# Designing an antibody Fv against malyl-CoA thioesterase

The target, malyl-CoA thioesterase protein from Alphaproteobacteria (residues unprefixed): MSDLVNLGAEAKVKYLDGDFIIEIPGTHVFCAVTGKPILMEMLRYWNVDLQEPYIDAAASLQAEQQRQLPDT

The starting Fv (heavy chain H:, light chain L:, each numbered sequentially): VH: EVQLEESGGGLVTPGGSLRLSCAASGYTSDSYWMSWVRQTPEKRLEWVAFIHTDISLTSYPDTVKGRFTISRDDAKNTLYLQMSSLQSEDTAMYYCTRYLGTSIKYWGRGTTLTVSS VL: QAVVTQESALTTSPGETVTLTCRSSTGAVTDGLKVNWVQEKPDHLFTGLIGATSRRFAGVPVRFSGSLIGGKAALTITGAQTEDEAIYFCALRDSFQLVFGGGTKLTVL

Backbone model:
Amino acid sequence: MSDLVNLGAEAKVKYLDGDFIIEIPGTHVFCAVTGKPILMEMLRYWNVDLQEPYIDAAASLQAEQQRQLPDT
Amino acid sequence: EVQLEESGGGLVTPGGSLRLSCAASGYTSDSYWMSWVRQTPEKRLEWVAFIHTDISLTSYPDTVKGRFTISRDDAKNTLYLQMSSLQSEDTAMYYCTRYLGTSIKYWGRGTTLTVSS
Amino acid sequence: QAVVTQESALTTSPGETVTLTCRSSTGAVTDGLKVNWVQEKPDHLFTGLIGATSRRFAGVPVRFSGSLIGGKAALTITGAQTEDEAIYFCALRDSFQLVFGGGTKLTVL
Repeated sequence: MSDLVNLGAEAKVKYLDGDFIIEIPGTHVFCAVTGKPILMEMLRYWNVDLQEPYIDAAASLQAEQQRQLPDT
Repeated sequence: EVQLEESGGGLVTPGGSLRLSCAASGYTSDSYWMSWVRQTPEKRLEWVAFIHTDISLTSYPDTVKGRFTISRDDAKNTLYLQMSSLQSEDTAMYYCTRYLGTSIKYWGRGTTLTVSS
Repeated sequence: QAVVTQESALTTSPGETVTLTCRSSTGAVTDGLKVNWVQEKPDHLFTGLIGATSRRFAGVPVRFSGSLIGGKAALTITGAQTEDEAIYFCALRDSFQLVFGGGTKLTVL
């Protein structure tokens, strides 16, 4: 069993159209769909209205589909 | 739908060990976070273990670190909590929980642990 | 570690609007904390109501809403029903840590 793998602190981020602002420094955020850590240098997908980051395009698409349907 | 069923609770003496099990079914692709949460006799809820079931990342509060171990048997869809060096303050109803994304949503009915001489 | 504080008990009547609050000892509850609300009914029946501060889970009645008010997280029940009589917990998440409030017992008379 492993403890938390060398992840630093979770960042607090304000997401904007085409950019984001780091309000509290950290190494990662968590994908709102998969719960996987997203290193800050790898963060490329998010929803501004919901303030949610996504690990990849598939997670982003899944989040959009879930908003159009009731929770599973 | 997600369903969670805990088992393995019972009476142990201080210093003893016990393993709790949680049979899980009804997974969705966005339901990777699981935790054990306990409710004390004083009705307080306390998080005691976390696992990301895809990447096997685990975390614990200081109150149980080194004594509790969360693990998963993916083939059986079963979550475990191995507890050792049990003390009276570990007496509680233990719940298996599952998250939707990063939000705690699904709870089992719980299994009772009593630590008493 | 943060101490999360909720009203210990609130009483309302069917049809009334009631707001439960959730405060953190470390400061204002901001959007970044992603607050959860959980309902406990007899006997030990726990269900998630709200995640990410304001997102109702599927199947949760629309009368439940989550928001931030005055530096606190808030759960508002608009038009309370007798079946809403329960204990409501809020939880704040920081990384993998989850800290629960003491719970608010809501009585609907």

All structures and binding changes here are computational predictions, not experimental observations.

## 1. What does L:K34->Y do?

It ranks better than the start and becomes the parent sequence. In CDR-L1, the lysine hydrogen-bonds to the Q51 backbone, whereas the tyrosine bonds to E10. The pose shifts too, with H:S31 replacing H:Y32 against T34, so the benefit may come partly from repositioning.

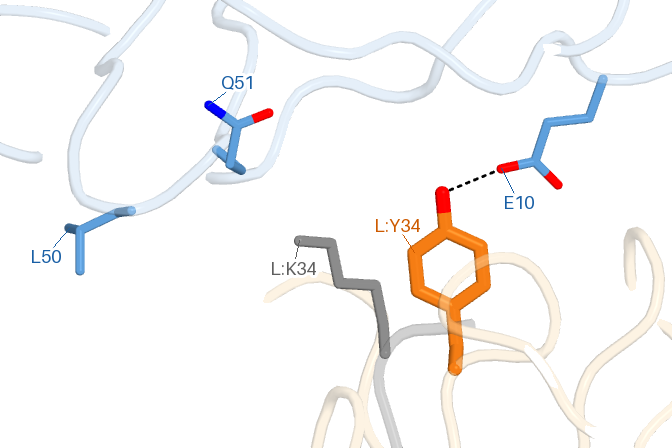
L:K34->Y, with the old side chain gray, the new one orange, and target residues E10, L50 and Q51 blue. Each close-up shows one of several predicted models, with close polar atoms joined by dashes; the description keeps to bonds found in a majority of the models.

## 2. How does H:D54->E + L:G32->Y + L:F96->V fare?

It outperforms in silico and is carried forward. L:G32 only grazes K12, but the tyrosine lies against K12 and E23 and hydrogen-bonds to E23. H:E54 keeps the salt bridge to K36, and L:V96 still meets F30. The added ring plausibly helps by covering unused surface, although the pose shifts and no mutation is tested alone.

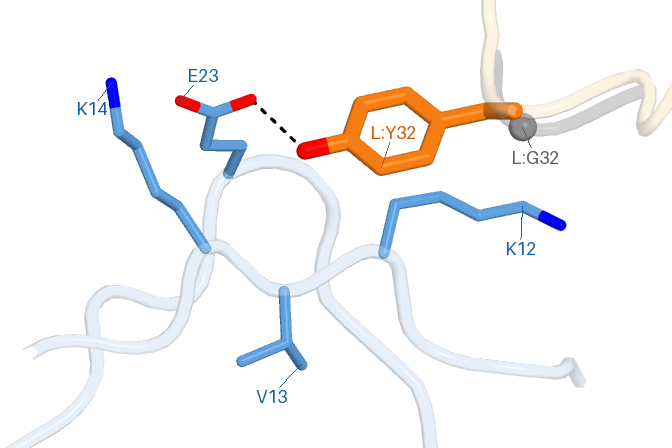
L:G32->Y beside target residues K12, V13, K14 and E23.

## 3. What follows from H:G101->K + H:T102->D + L:R55->K?

The variant ranks far worse and is dropped. In the parent sequence, H:G101 skims A32, H:T102 skims F30 and C31, and L:R55 rests on L50 while pairing with E52. The variant cannot be placed reliably. Charges near a nonpolar patch, or loss of the arginine, could be responsible.

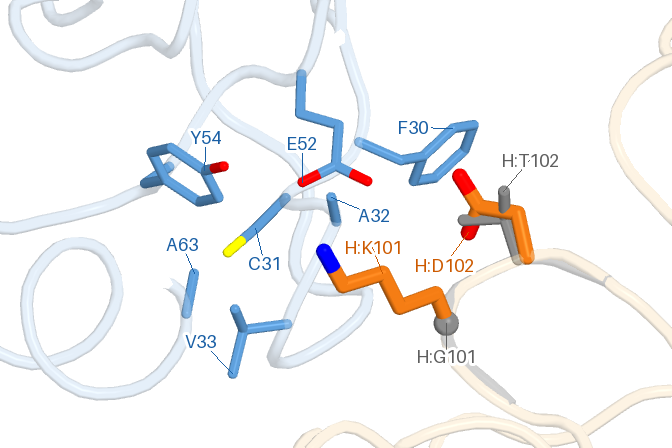
H:T102->D + H:G101->K overlaid on the parent pose, near target residues F30, C31, A32 and V33.

## 4. What about H:Y32->E + L:Y34->S + L:R55->W?

This set is predicted to be strongly deleterious and is discarded. The tyrosines make only light contact, H:Y32 with T34 and L:Y34 with E10. Tryptophan cannot reproduce the salt bridge from L:R55 to E52, a possible cause, but there is no dependable pose to check.

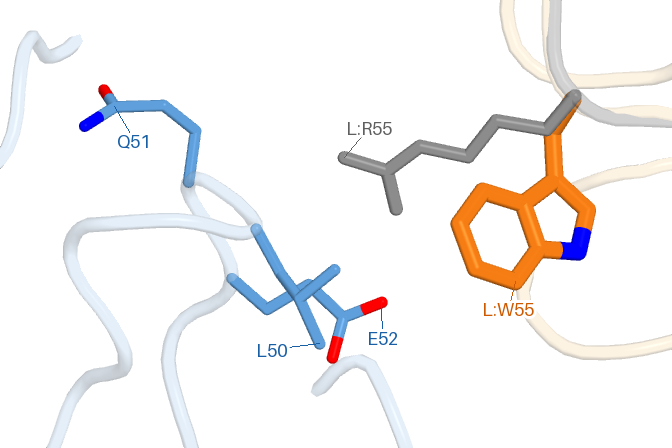
L:R55->W overlaid on the parent pose, near target residues L50, Q51 and E52.

## 5. How does H:L57->R + L:R93->M + L:V96->Q compare?

It underperforms badly in silico, so the parent sequence stays. H:L57 and L:V96 normally lie against the hydrophobic L4 and F30, while L:R93 brushes E10 and F30. The new contacts are uncertain, but arginine and glutamine may be too polar for this surface.

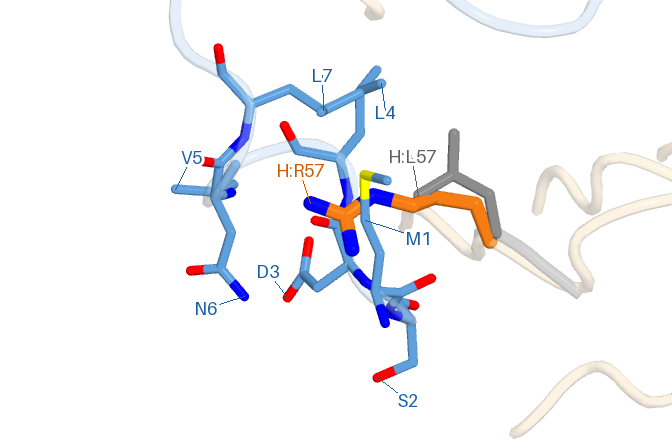
H:L57->R overlaid on the parent pose, beside target residues M1 through L7.

## 6. What does H:H52->L + H:S56->D + L:L98->W do?

It is predicted to be beneficial, and all three mutations are kept. Leucine gives up the histidine's hydrogen bond to the T34 backbone and sits loosely by F30 and G35 to P37. Neither H:D56 nor L:W98 holds a steady contact. However, H:Y32 gains a backbone-to-backbone bond with T34 and leans on K36, and H:D30 meets Q62. The gain may therefore come indirectly, through CDR-H1.

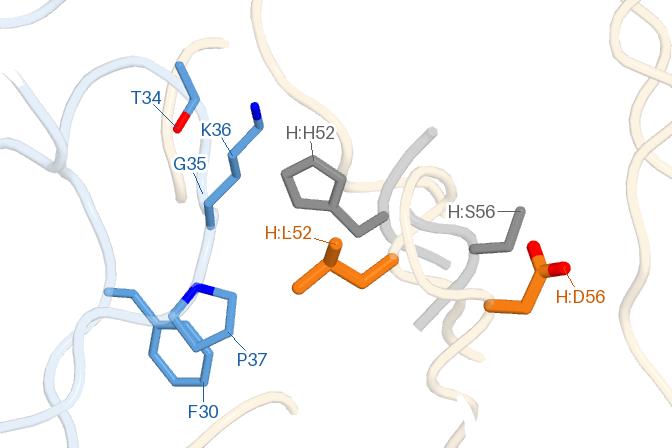
H:H52->L + H:S56->D with target residues F30 and T34 through P37.

## 7. Does H:K105->R change anything?

It is predicted to be neutral and is not adopted. Neither side chain engages the target steadily, and the swap preserves the charge in CDR-H3. H:D30 loses its packing against Q62 at no evident cost.

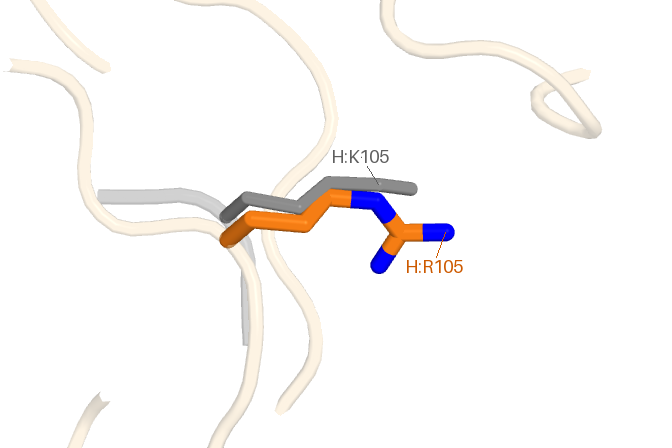
H:K105->R, with no target residue near enough to draw.

## 8. What happens with H:L52->H + H:E54->D + L:Y32->G?

These reversions rank worse and are rejected. Glycine loses the tyrosine's packing on K12 and V13 and its bond to E23, and the shorter H:D54 no longer pairs with K36. H:H52 bonds to the G35 backbone, but H:Y32 loses its bond to T34. A salt bridge gained between L:D94 and K12 apparently cannot offset these losses.

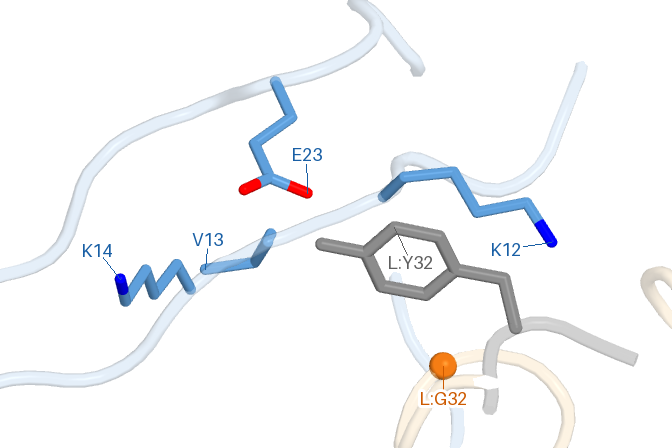
L:Y32->G beside target residues K12, V13, K14 and E23.

## 9. How does H:I55->V + L:Y34->D + L:R55->H fare?

The variant is predicted to bind much more weakly and is set aside. The smaller H:V55 loses the packing on P37, and L:H55 only grazes L50 and E52, with no salt bridge. L:D34 gives up a light contact with E10, which might repel it. H:D30 also leaves Q62. Any of these changes could contribute.

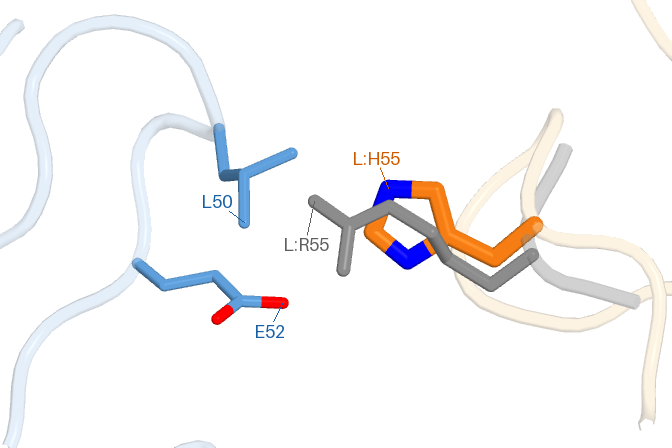
L:R55->H beside target residues L50 and E52.

## 10. What comes of H:I55->Y + L:R93->V?

The pair ranks far worse and is not kept. In the parent sequence, H:I55 sits against P37 and L:R93 forms a salt bridge with E10. Valine cannot supply that charge, and tyrosine may be too bulky beside P37. Without a reliable pose, both explanations are tentative.

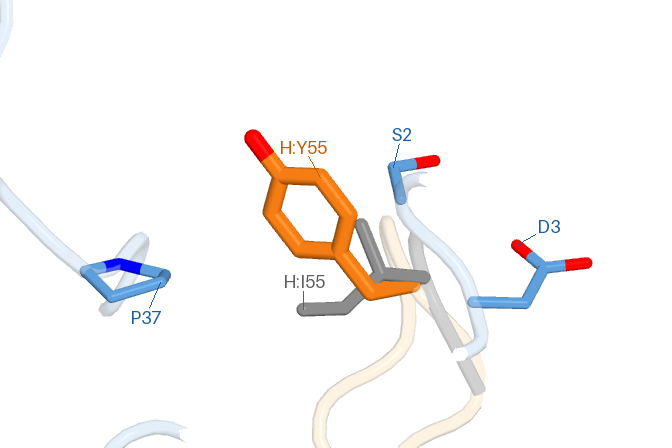
H:I55->Y overlaid on the parent pose, near target residues S2, D3 and P37.

## 11. What does H:Y32->L + H:L52->I + L:S95->Q do?

It ranks about level, leaving the parent sequence in place. H:L32 loses packing on T34 but keeps the backbone bond to it and the contact with K36. H:I52 settles against F30, while L:Q95 lies along A9 and E10 and bonds to the E10 backbone. The extra packing brings no clear net gain.

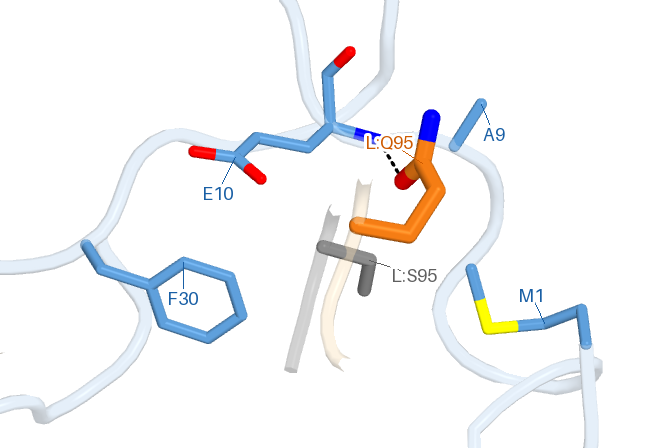
L:S95->Q with target residues M1, A9, E10 and F30.

## 12. What about H:L100->E + H:S103->N?

This pair outperforms in silico and enters the parent sequence. Neither CDR-H3 position touches the target consistently, before or after, so the contacts do not explain the result.

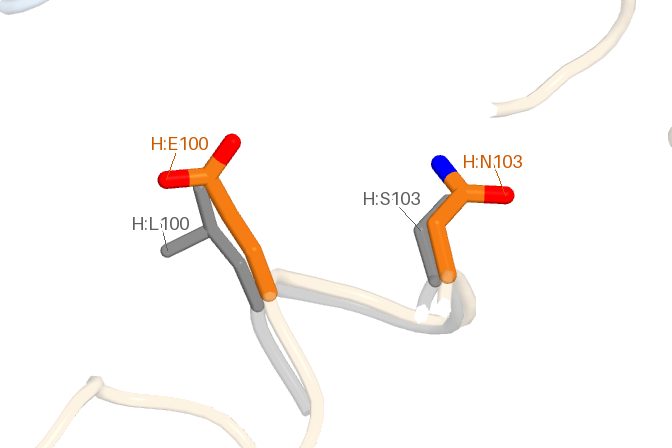
H:L100->E + H:S103->N, with no target residue near enough to draw.

## 13. How does H:D56->S + L:R93->E + L:S95->L compare?

It is predicted to be highly deleterious and is dropped. Beforehand, H:D56 skims M1 and S2, L:R93 skims E10 and F30, and the L:S95 backbone bonds to E10. No trustworthy pose emerges afterward. Glutamate near E10 could cause repulsion, though sets with uncharged replacements for L:R93 also fare poorly.

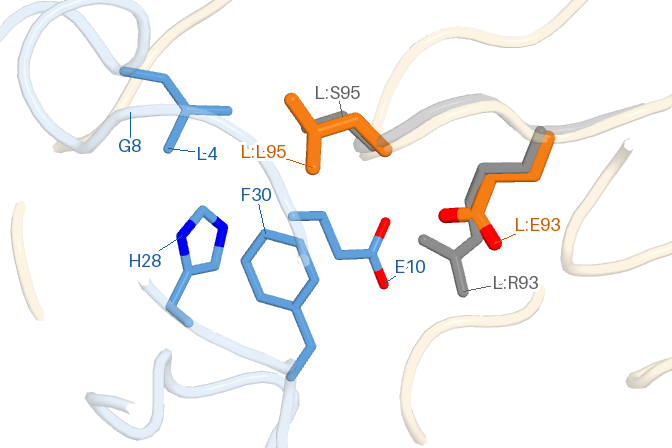
L:S95->L + L:R93->E overlaid on the parent pose, near target residues L4, E10 and F30.

## 14. What follows from H:L57->M + H:G101->E + L:Y34->F?

Much weaker binding is predicted, and the parent sequence stands. There, H:L57 lies against S2 and L4, H:G101 brushes A32 and V33, and L:Y34 lightly touches E10. The variant's placement is unresolved. As in trial 3, a charged side chain may fit poorly where glycine sits, but neither trial isolates that change.

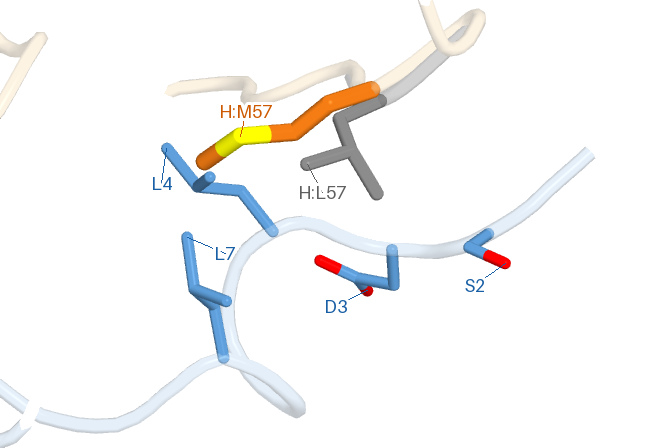
H:L57->M overlaid on the parent pose, near target residues S2, D3, L4 and L7.

## 15. What does H:W33->I do?

It ranks worse, so the tryptophan stays. The indole covers F30 and G35 and hydrogen-bonds to the G35 backbone, whereas isoleucine retains only the packing on G35. Contacts gained in CDR-H2 do not make up the difference, suggesting that the broad ring, its NH donor or both matter.

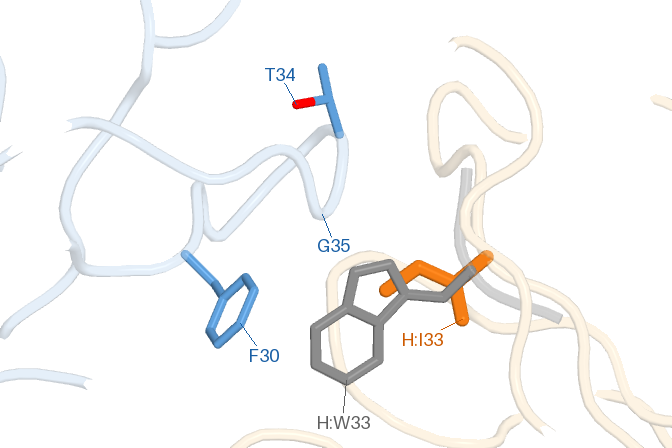
H:W33->I beside target residues F30, T34 and G35.

## 16. How does H:D30->S + H:L52->Y fare?

The predicted effect is neutral, and the pair is not adopted. Serine preserves the hydrogen bond to Q62. Tyrosine fits more closely than leucine against G35, K36 and P37, but H:Y32 loses its packing on K36 and H:I55 on P37. Gains and losses may cancel.

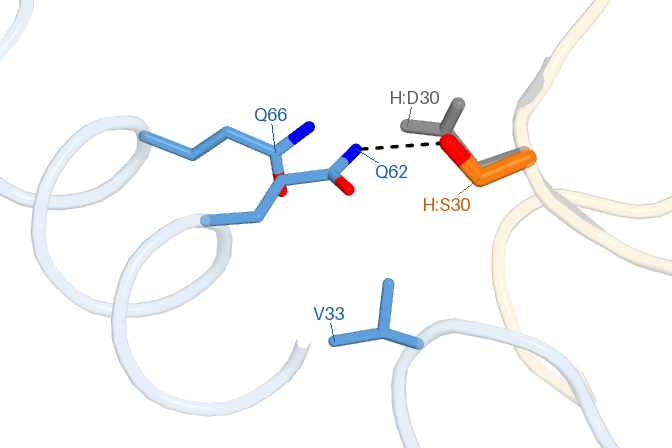
H:D30->S with target residues V33, Q62 and Q66.

## The final design

The best design comes from trial 12 and ranks far better than the start, with a confidently predicted interface. It carries H:H52->L + H:D54->E + H:S56->D + H:L100->E + H:S103->N + L:G32->Y + L:K34->Y + L:F96->V + L:L98->W.

Its sequence: VH: EVQLEESGGGLVTPGGSLRLSCAASGYTSDSYWMSWVRQTPEKRLEWVAFILTEIDLTSYPDTVKGRFTISRDDAKNTLYLQMSSLQSEDTAMYYCTRYEGTNIKYWGRGTTLTVSS VL: QAVVTQESALTTSPGETVTLTCRSSTGAVTDYLYVNWVQEKPDHLFTGLIGATSRRFAGVPVRFSGSLIGGKAALTITGAQTEDEAIYFCALRDSVQWVFGGGTKLTVL

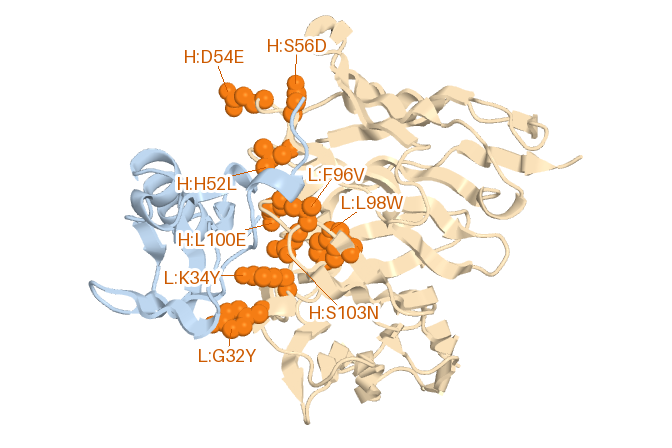
The final complex, with the target pale blue, the binder pale orange and side chains that differ from the start as orange spheres.

## What does this target want from a binder?

The predictions favor tryptophan over isoleucine at H:33, against F30 and G35, and tyrosine over lysine at L:34. Single mutations support both preferences.

Combined mutations suggest the rest. Favored designs place hydrophobic side chains at H:55, H:57 and L:96 to cover P37, L4 and F30, and a tyrosine at L:32 to span K12, V13 and E23. They also match charges: H:E54 with K36, L:R55 with E52 and, less consistently, L:R93 with E10. Backbone hydrogen bonds from H:32, H:58 and L:95 complete the modelled interface, while H:52 accommodates leucine, isoleucine or tyrosine.

The predictions argue against replacing L:R55 or L:R93, putting a charge at H:101, or making the hydrophobic contacts polar, though each of these is tested only alongside other mutations.